A lone tryptophan on a strand near the target's C-terminus offers a broad aromatic face, set among aliphatic side chains and several arginines. The target is a DUF5615 domain-containing protein from Rubrobacteraceae, possibly one domain of it, and its partner is a helical minibinder of 88 residues.

Target: MRLILDAHVSGPVVGEALKREGHDIFAVDQRPDLEGLSDENLLALAVEEGRVLVTANVRHFLPLLRQMSVRGESHPGCILIPRSVRSEDFGAIINGTLKLLECTSQEDWIDRVAWIPK

Starting binder: SERESVREMSELLIEHAKAGLSEESLRKVMRRFLRLISELSDEEAYEMFQHLFFTEAPKELSPERQDLFFDIFIDVMEELDEEEAAKQ

The predicted pose of the binder on its target:
């Protein structure tokens, strides 16, 4: 699966673990040229790249995804990390992401919004 | 049934949002809805979320009511997530 990780999702820990499982990971925190990228521009990059977005920033991204749906625009999918999953709980984020991706294709994720299970 | 209770609560939630009742009333109904939905399987909860927030609310509510509805949803969801984390 092709994924993009929000800057606050660890590329070195989460990103590398997902790559080890065979996924194509774009980790924003490993791209100094993307420092200060807005949430709108990150979503646009995900769309351009055809990548499922992984983020804990639910308050900012969920309304953006809603607005796309209202406009009839497609997005490549989004995995949301709830606040009850602590940012340092890398295992929960990695295992939850892998579980959500299991037996799915890139096409299955178009317009899909799913939450990391607790 | 839990699924039937969630459906009934979602209808009430939309009616509160449409009627322009107080934010406090909408928060109370939202809180009850989210607690009920937490009793469903992850897949059932996702289906209910998808239907309510990406189909029914856009169809039934004005843009201004939609913005308020989603702001309250996020606020209450974060409150409940914090309550759950504190128990653990």
């Amino acid at each position: 699966m092709r994924l993009i990780l929000d800057a606050h999702v660890s590329g070195p820990v989460v990103g590398e673990a997902l790559k080890r499982e065979g996924h194509d990971i774009f980790a924003v925190d490993q791209r100094p040229d993307l420092e200060g990228l807005s949430d709108e521009n990150l979503l646009a990059l995900a769309v351009e790249e055809g990548r499922v977005l992984v983020t804990a920033n639910v308050r900012h991204f969920l309304p953006l995804l809603r607005q796309m749906s209202v406009r009839g625009e497609s997005h490549p999918g989004c995995i949301l990390i709830p606040r009850s999953v602590r940012s340092e709980d890398f295992g929960a984020i990695i295992n939850g992401t892998l579980k959500l991706l299991e037996c799915t294709s890139q096409e299955d994720w178009i317009d899909r919004v799913a939450w990391i299970p607790k | 049934s839990e699924r039937e209770s969630v459906r009934e609560m979602s209808e009430l939630l939309i009616e509160h949002a449409k009627a322009g009742l107080s934010e406090e009333s909408l928060r109370k109904v939202m809180r009850r809805f989210l607690r009920l939905i937490s009793e469903l399987s992850d897949e059932e909860a996702y289906e209910m979320f998808q239907h309510l927030f990406f189909t029914e609310a856009p169809k039934e509510l004005s843009p201004e009511r939609q913005d308020l509805f989603f702001d309250i949803f996020i606020d209450v969801m974060e409150e409940l997530d914090e309550e759950e984390a504190a128990k653990q």

All structures and binding changes here come from computer prediction, not from laboratory measurement. Each variant mutates the parent sequence, meaning the best binder so far. The first parent has no reliable pose on the target.

The first variant combines E78K, a charge reversal in binder helix 4, with Q88S at the tail; neither original residue has an assignable contact. It comes out behind in the prediction. It too lacks a reliable pose, so no structural explanation is available.

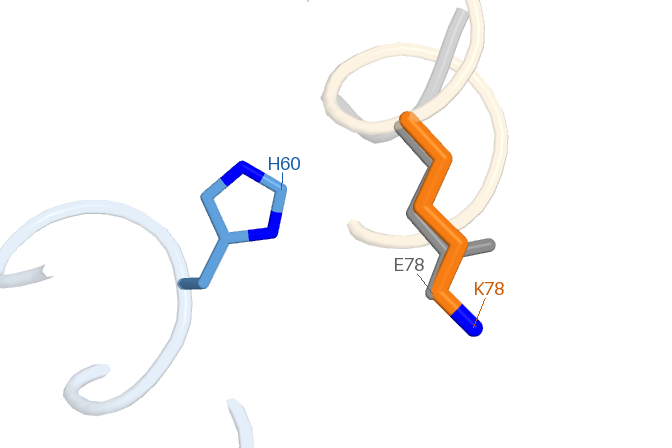
E78K near target His60, with the old binder laid onto the new pose; the old side chain is gray, the new one orange and target residues blue. Throughout, dashed lines are the polar contacts of just the one model drawn; the text follows the consensus of the predictions, so the two can differ.

Q50L in helix 3 and F70L in helix 4 replace a glutamine and a phenylalanine whose contacts are likewise unknown. The pair is predicted to boost binding and joins the parent sequence. A defined complex appears, with Leu50 against target Val113 and Leu70 against target Leu62 and Pro63. Both leucines plausibly suit this nonpolar surface, though their contributions cannot be separated.

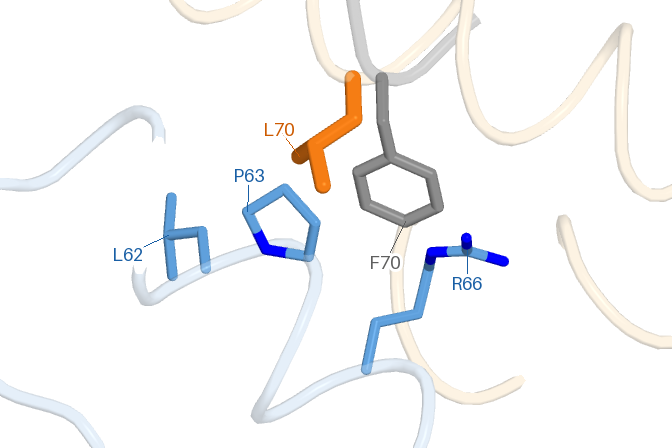
F70L with target Leu62, Pro63 and Arg66.

F54T alters a helix 3 ring resting on target Leu65, Arg66 and Ser69. Its companion, D81N, neutralizes a helix 4 aspartate that hydrogen-bonds to target Ser84 and pairs with target Lys118. The variant is predicted to bind much more weakly. The pose becomes uncertain, perhaps through lost packing, lost charge or both.

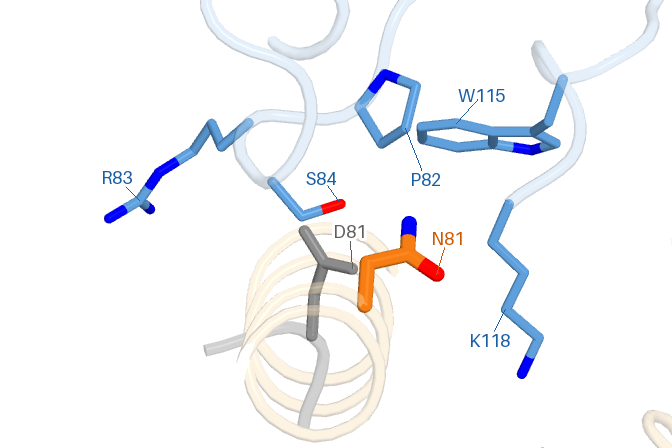
D81N with target Pro82, Arg83, Ser84, Trp115 and Lys118.

Y46R and F54D put charges in place of two helix 3 aromatics, which lie on target Ala114 and the target's Leu65 patch, respectively. This variant falls far behind in the prediction. No dependable complex remains, probably because charged groups substitute poorly for rings that cover nonpolar atoms.

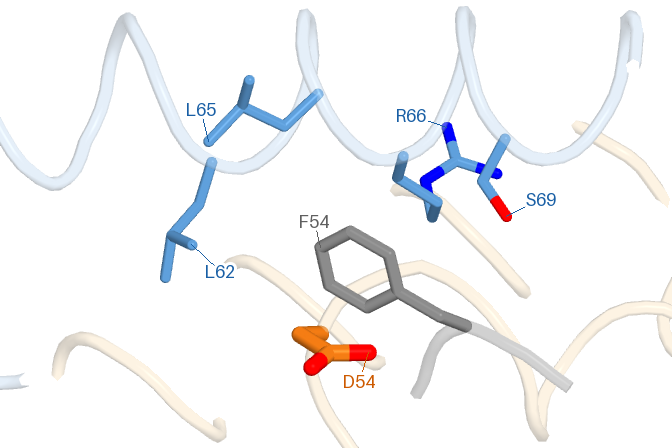
F54D laid onto the parent's pose, with target Leu62, Leu65, Arg66 and Ser69.

F49V shrinks a helix 3 residue touching target Leu62, while D67R reverses a helix 4 charge paired with target Arg66. Together they are predicted to diminish binding sharply. The model cannot place the binder with confidence; repulsion between the arginines is a plausible contributor.

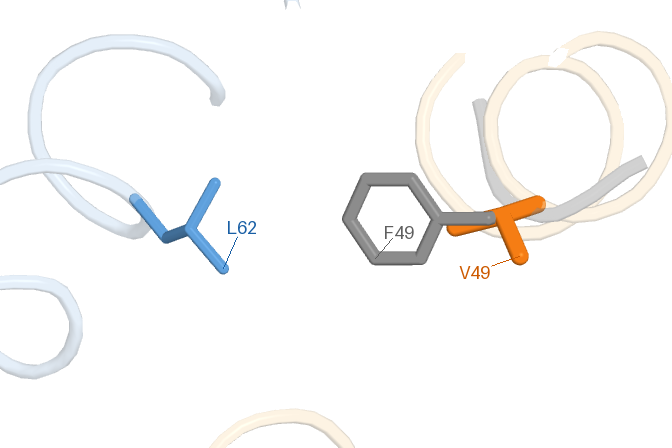
F49V laid onto the parent's pose, with target Leu62.

Y46F removes the hydroxyl from the tyrosine on target Ala114, and D67Y replaces the aspartate paired with target Arg66. Predicted binding is much weaker. Again the pose is unresolved. Both substitutions at position 67 sacrifice a salt bridge, which suggests that the acid matters, although neither is tested alone.

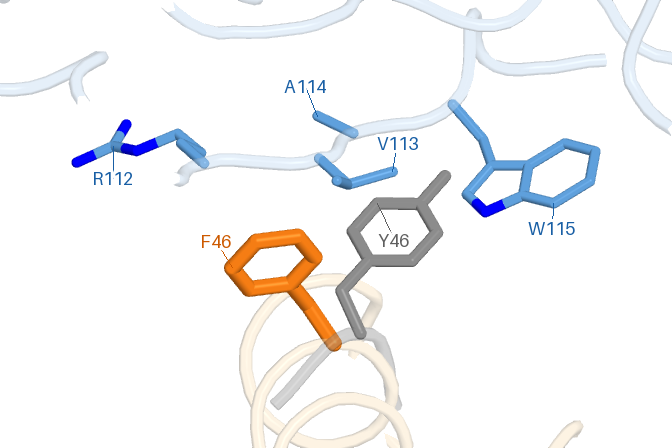
Y46F laid onto the parent's pose, with target Arg112, Val113, Ala114 and Trp115.

E82D shortens a helix 4 acid that forms a salt bridge with target Arg83. The variant is predicted to bind more tightly and becomes the parent sequence. The bridge persists, and binder Glu47 now pairs with target Arg112 and lies against Val113 and Ala114. Binder Phe49, Leu50 and Pro58 give up contacts with target Leu62, Val113 and Val70, respectively. The shorter tether may reseat the binder more favorably.

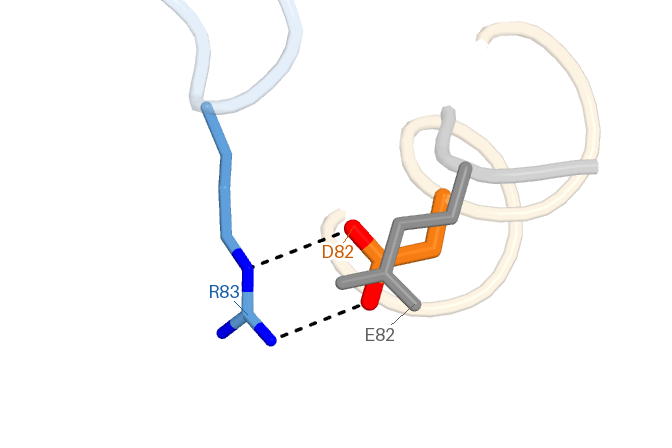
E82D with target Arg83.

F54L exchanges the ring on target Leu65, Arg66 and Ser69 for a smaller hydrophobic group. It comes out behind in the prediction. Leu54 touches target Arg66 and makes a backbone hydrogen bond to Ser69, but misses Leu65, and new contacts elsewhere evidently do not compensate. As with threonine and aspartate, the side chain seems too small to span the patch.

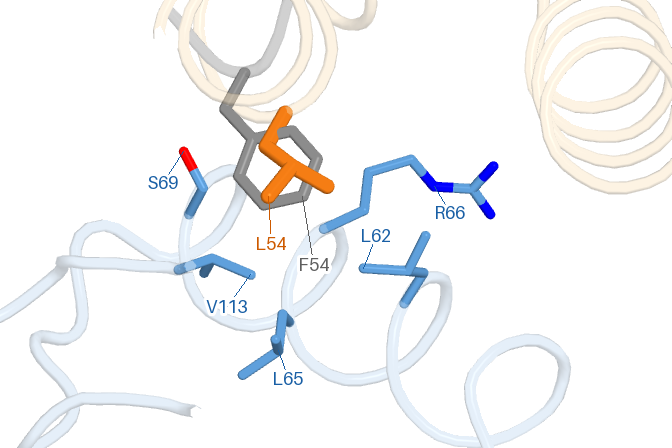
F54L with target Leu62, Leu65, Arg66, Ser69 and Val113.

In helix 4, E78P replaces an acid bridging target Arg59 and Arg83, and A85E changes a residue with no persistent contact. The prediction puts this variant far behind. It has no trustworthy pose. Proline removes the charge and lacks the backbone NH that a helix uses, making it the likelier cause.

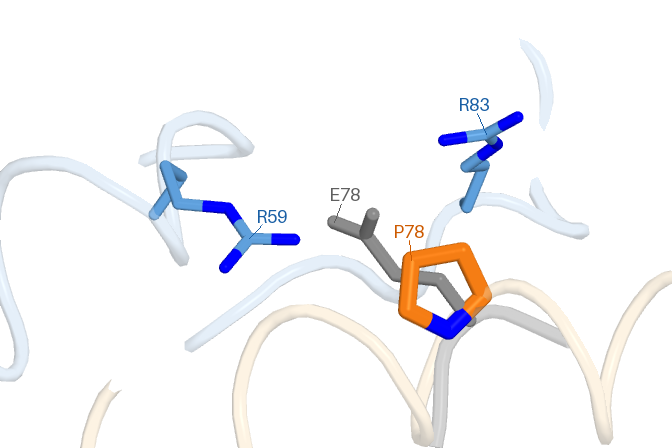
E78P laid onto the parent's pose, with target Arg59 and Arg83.

L50T changes a leucine now lying against target Leu62 and Trp115, and D71Y replaces a helix 4 partner of target Arg59. The mutations are predicted to diminish binding greatly. Thr50 makes no lasting contact, Tyr71 rests on target Pro63, and binder Tyr46 and Glu47 lose target Trp115 and Arg112, respectively. Threonine is probably too short and polar here, though the lost acid may also count.

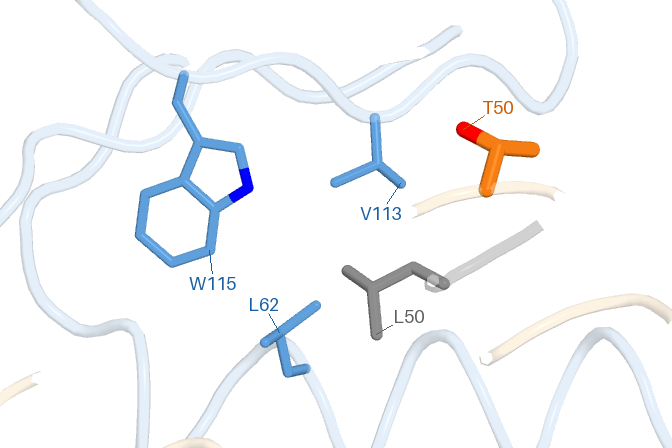
L50T with target Leu62, Val113 and Trp115.

D42N neutralizes a loop residue paired with target Lys118, while L50Y enlarges the leucine on target Leu62 and Trp115. This variant is predicted to bind far more weakly. Asn42 only grazes target Pro117, and Tyr50 merely brushes target Ser69 and Asp111. Binder Tyr46 and Glu47 lose the same partners as before. Position 50 may therefore need leucine's particular size, but the missing salt bridge clouds the comparison.

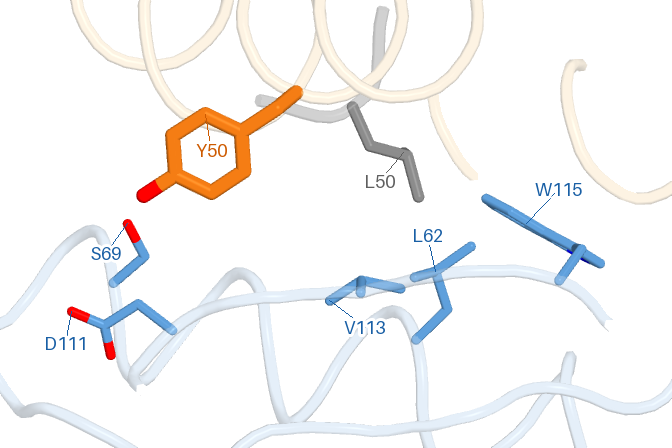
L50Y with target Leu62, Ser69, Asp111, Val113 and Trp115.

I74F introduces a ring where a helix 4 isoleucine meets target Arg59 and Leu62. This single mutation is predicted to diminish binding severely. No convincing pose survives, suggesting that the space cannot accommodate a larger, rigid side chain.

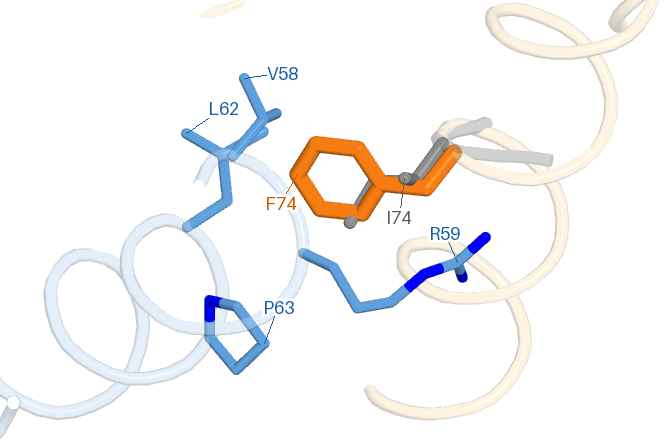
I74F laid onto the parent's pose, with target Val58, Arg59, Leu62 and Pro63.

Q66M replaces a helix 4 glutamine that lies along target Arg66 and hydrogen-bonds to it. The variant comes out far behind in the prediction. Its placement is uncertain. Methionine has similar length but is a poor hydrogen-bond acceptor, so the amide appears to be what counts.

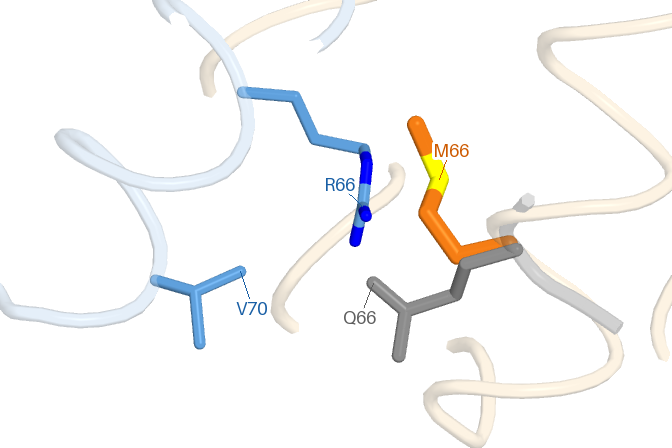
Q66M with target Arg66 and Val70.

P63Q changes a proline in helix 4 that only skims target Arg66, and M77K charges a residue of the same helix touching target Val58 and Trp115. The pair comes out ahead in the prediction and enters the parent sequence. Gln63 hydrogen-bonds to target Arg66, and Lys77 retains Trp115 but not Val58. Binder Asp81 loses its bridge to target Lys118. The gain could reflect the new hydrogen bond, lysine's affinity for aromatic faces in the modelled complex, or both.

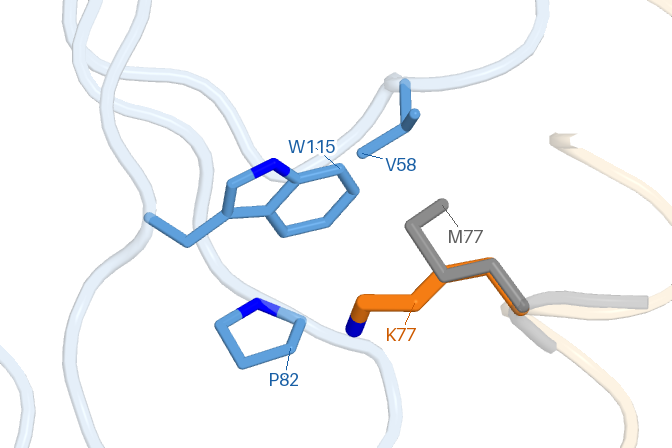
M77K with target Val58, Pro82 and Trp115.

K77F swaps that lysine on target Trp115 for an aromatic residue. Much weaker binding is predicted. Phe77 still touches the tryptophan and binder Asp81 gains hydrogen bonds to target Ser84, but binder Leu50 shifts from target Leu62 to Val113. The ring may disturb neighboring packing, or lysine's positive charge may be missed.

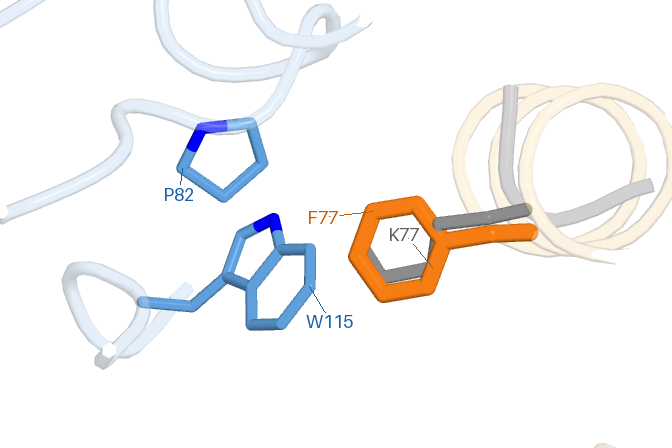
K77F with target Pro82 and Trp115.

D71N neutralizes an aspartate now only marginally touching target Arg59, and K77L puts leucine in place of the lysine on target Trp115. The variant is predicted to bind more weakly. Both contacts persist, so they do not explain the decline, though it is consistent with a preference for lysine at position 77.

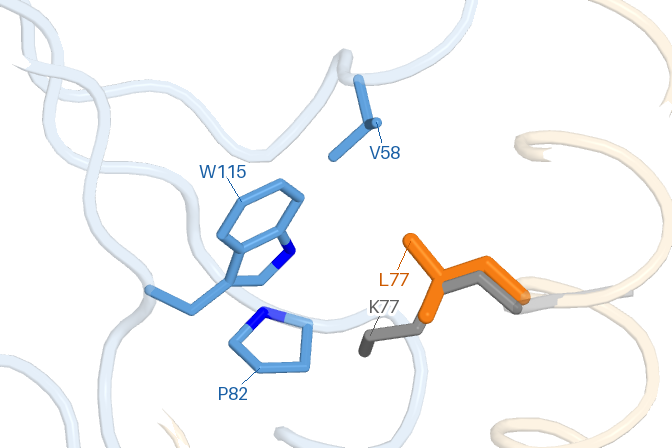
K77L with target Val58, Pro82 and Trp115.

The best design carries Q50L, P63Q, F70L, M77K and E82D. It has a confidently modelled interface and comes out far ahead of the starting binder in the prediction.

Final binder: SERESVREMSELLIEHAKAGLSEESLRKVMRRFLRLISELSDEEAYEMFLHLFFTEAPKELSQERQDLFLDIFIDVKEELDDEEAAKQ

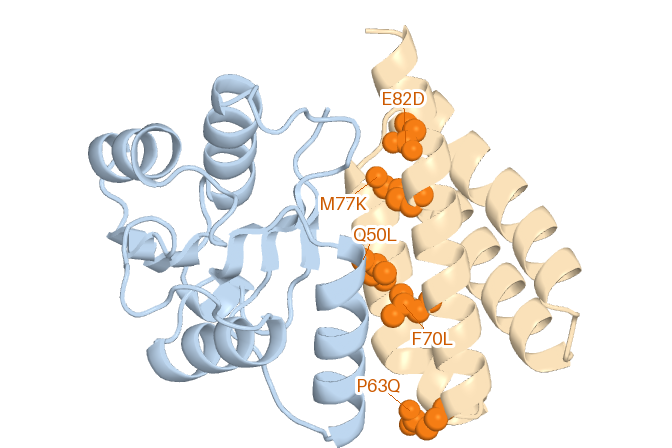
The final complex, with the target pale blue, the binder pale orange and side chains that differ from the start as orange spheres.

The predictions favor a closely fitted nonpolar core supplied by binder helices 3 and 4. Leu50, Leu70, Phe73 and Ile74 cover target Leu62, while Tyr46, Leu50, Phe73 and the long, cationic Lys77 meet target Trp115. Binder position 54 prefers a ring large enough to reach target Leu65.

Around this core, the predictions favor acids and amides facing the target's arginines. Binder Gln63, Gln66 and Asp67 engage target Arg66; Asp75 and Glu78 pair with target Arg59; Asp82, predicted to do better than glutamate, pairs with target Arg83; and Glu47 reaches target Arg112. The predictions disfavor phenylalanine at binder position 74 or 77, a smaller residue at 54 and methionine at 66. Less certainly, since these changes come in pairs, they argue against resizing Leu50, removing the acid at 67 or putting proline at 78.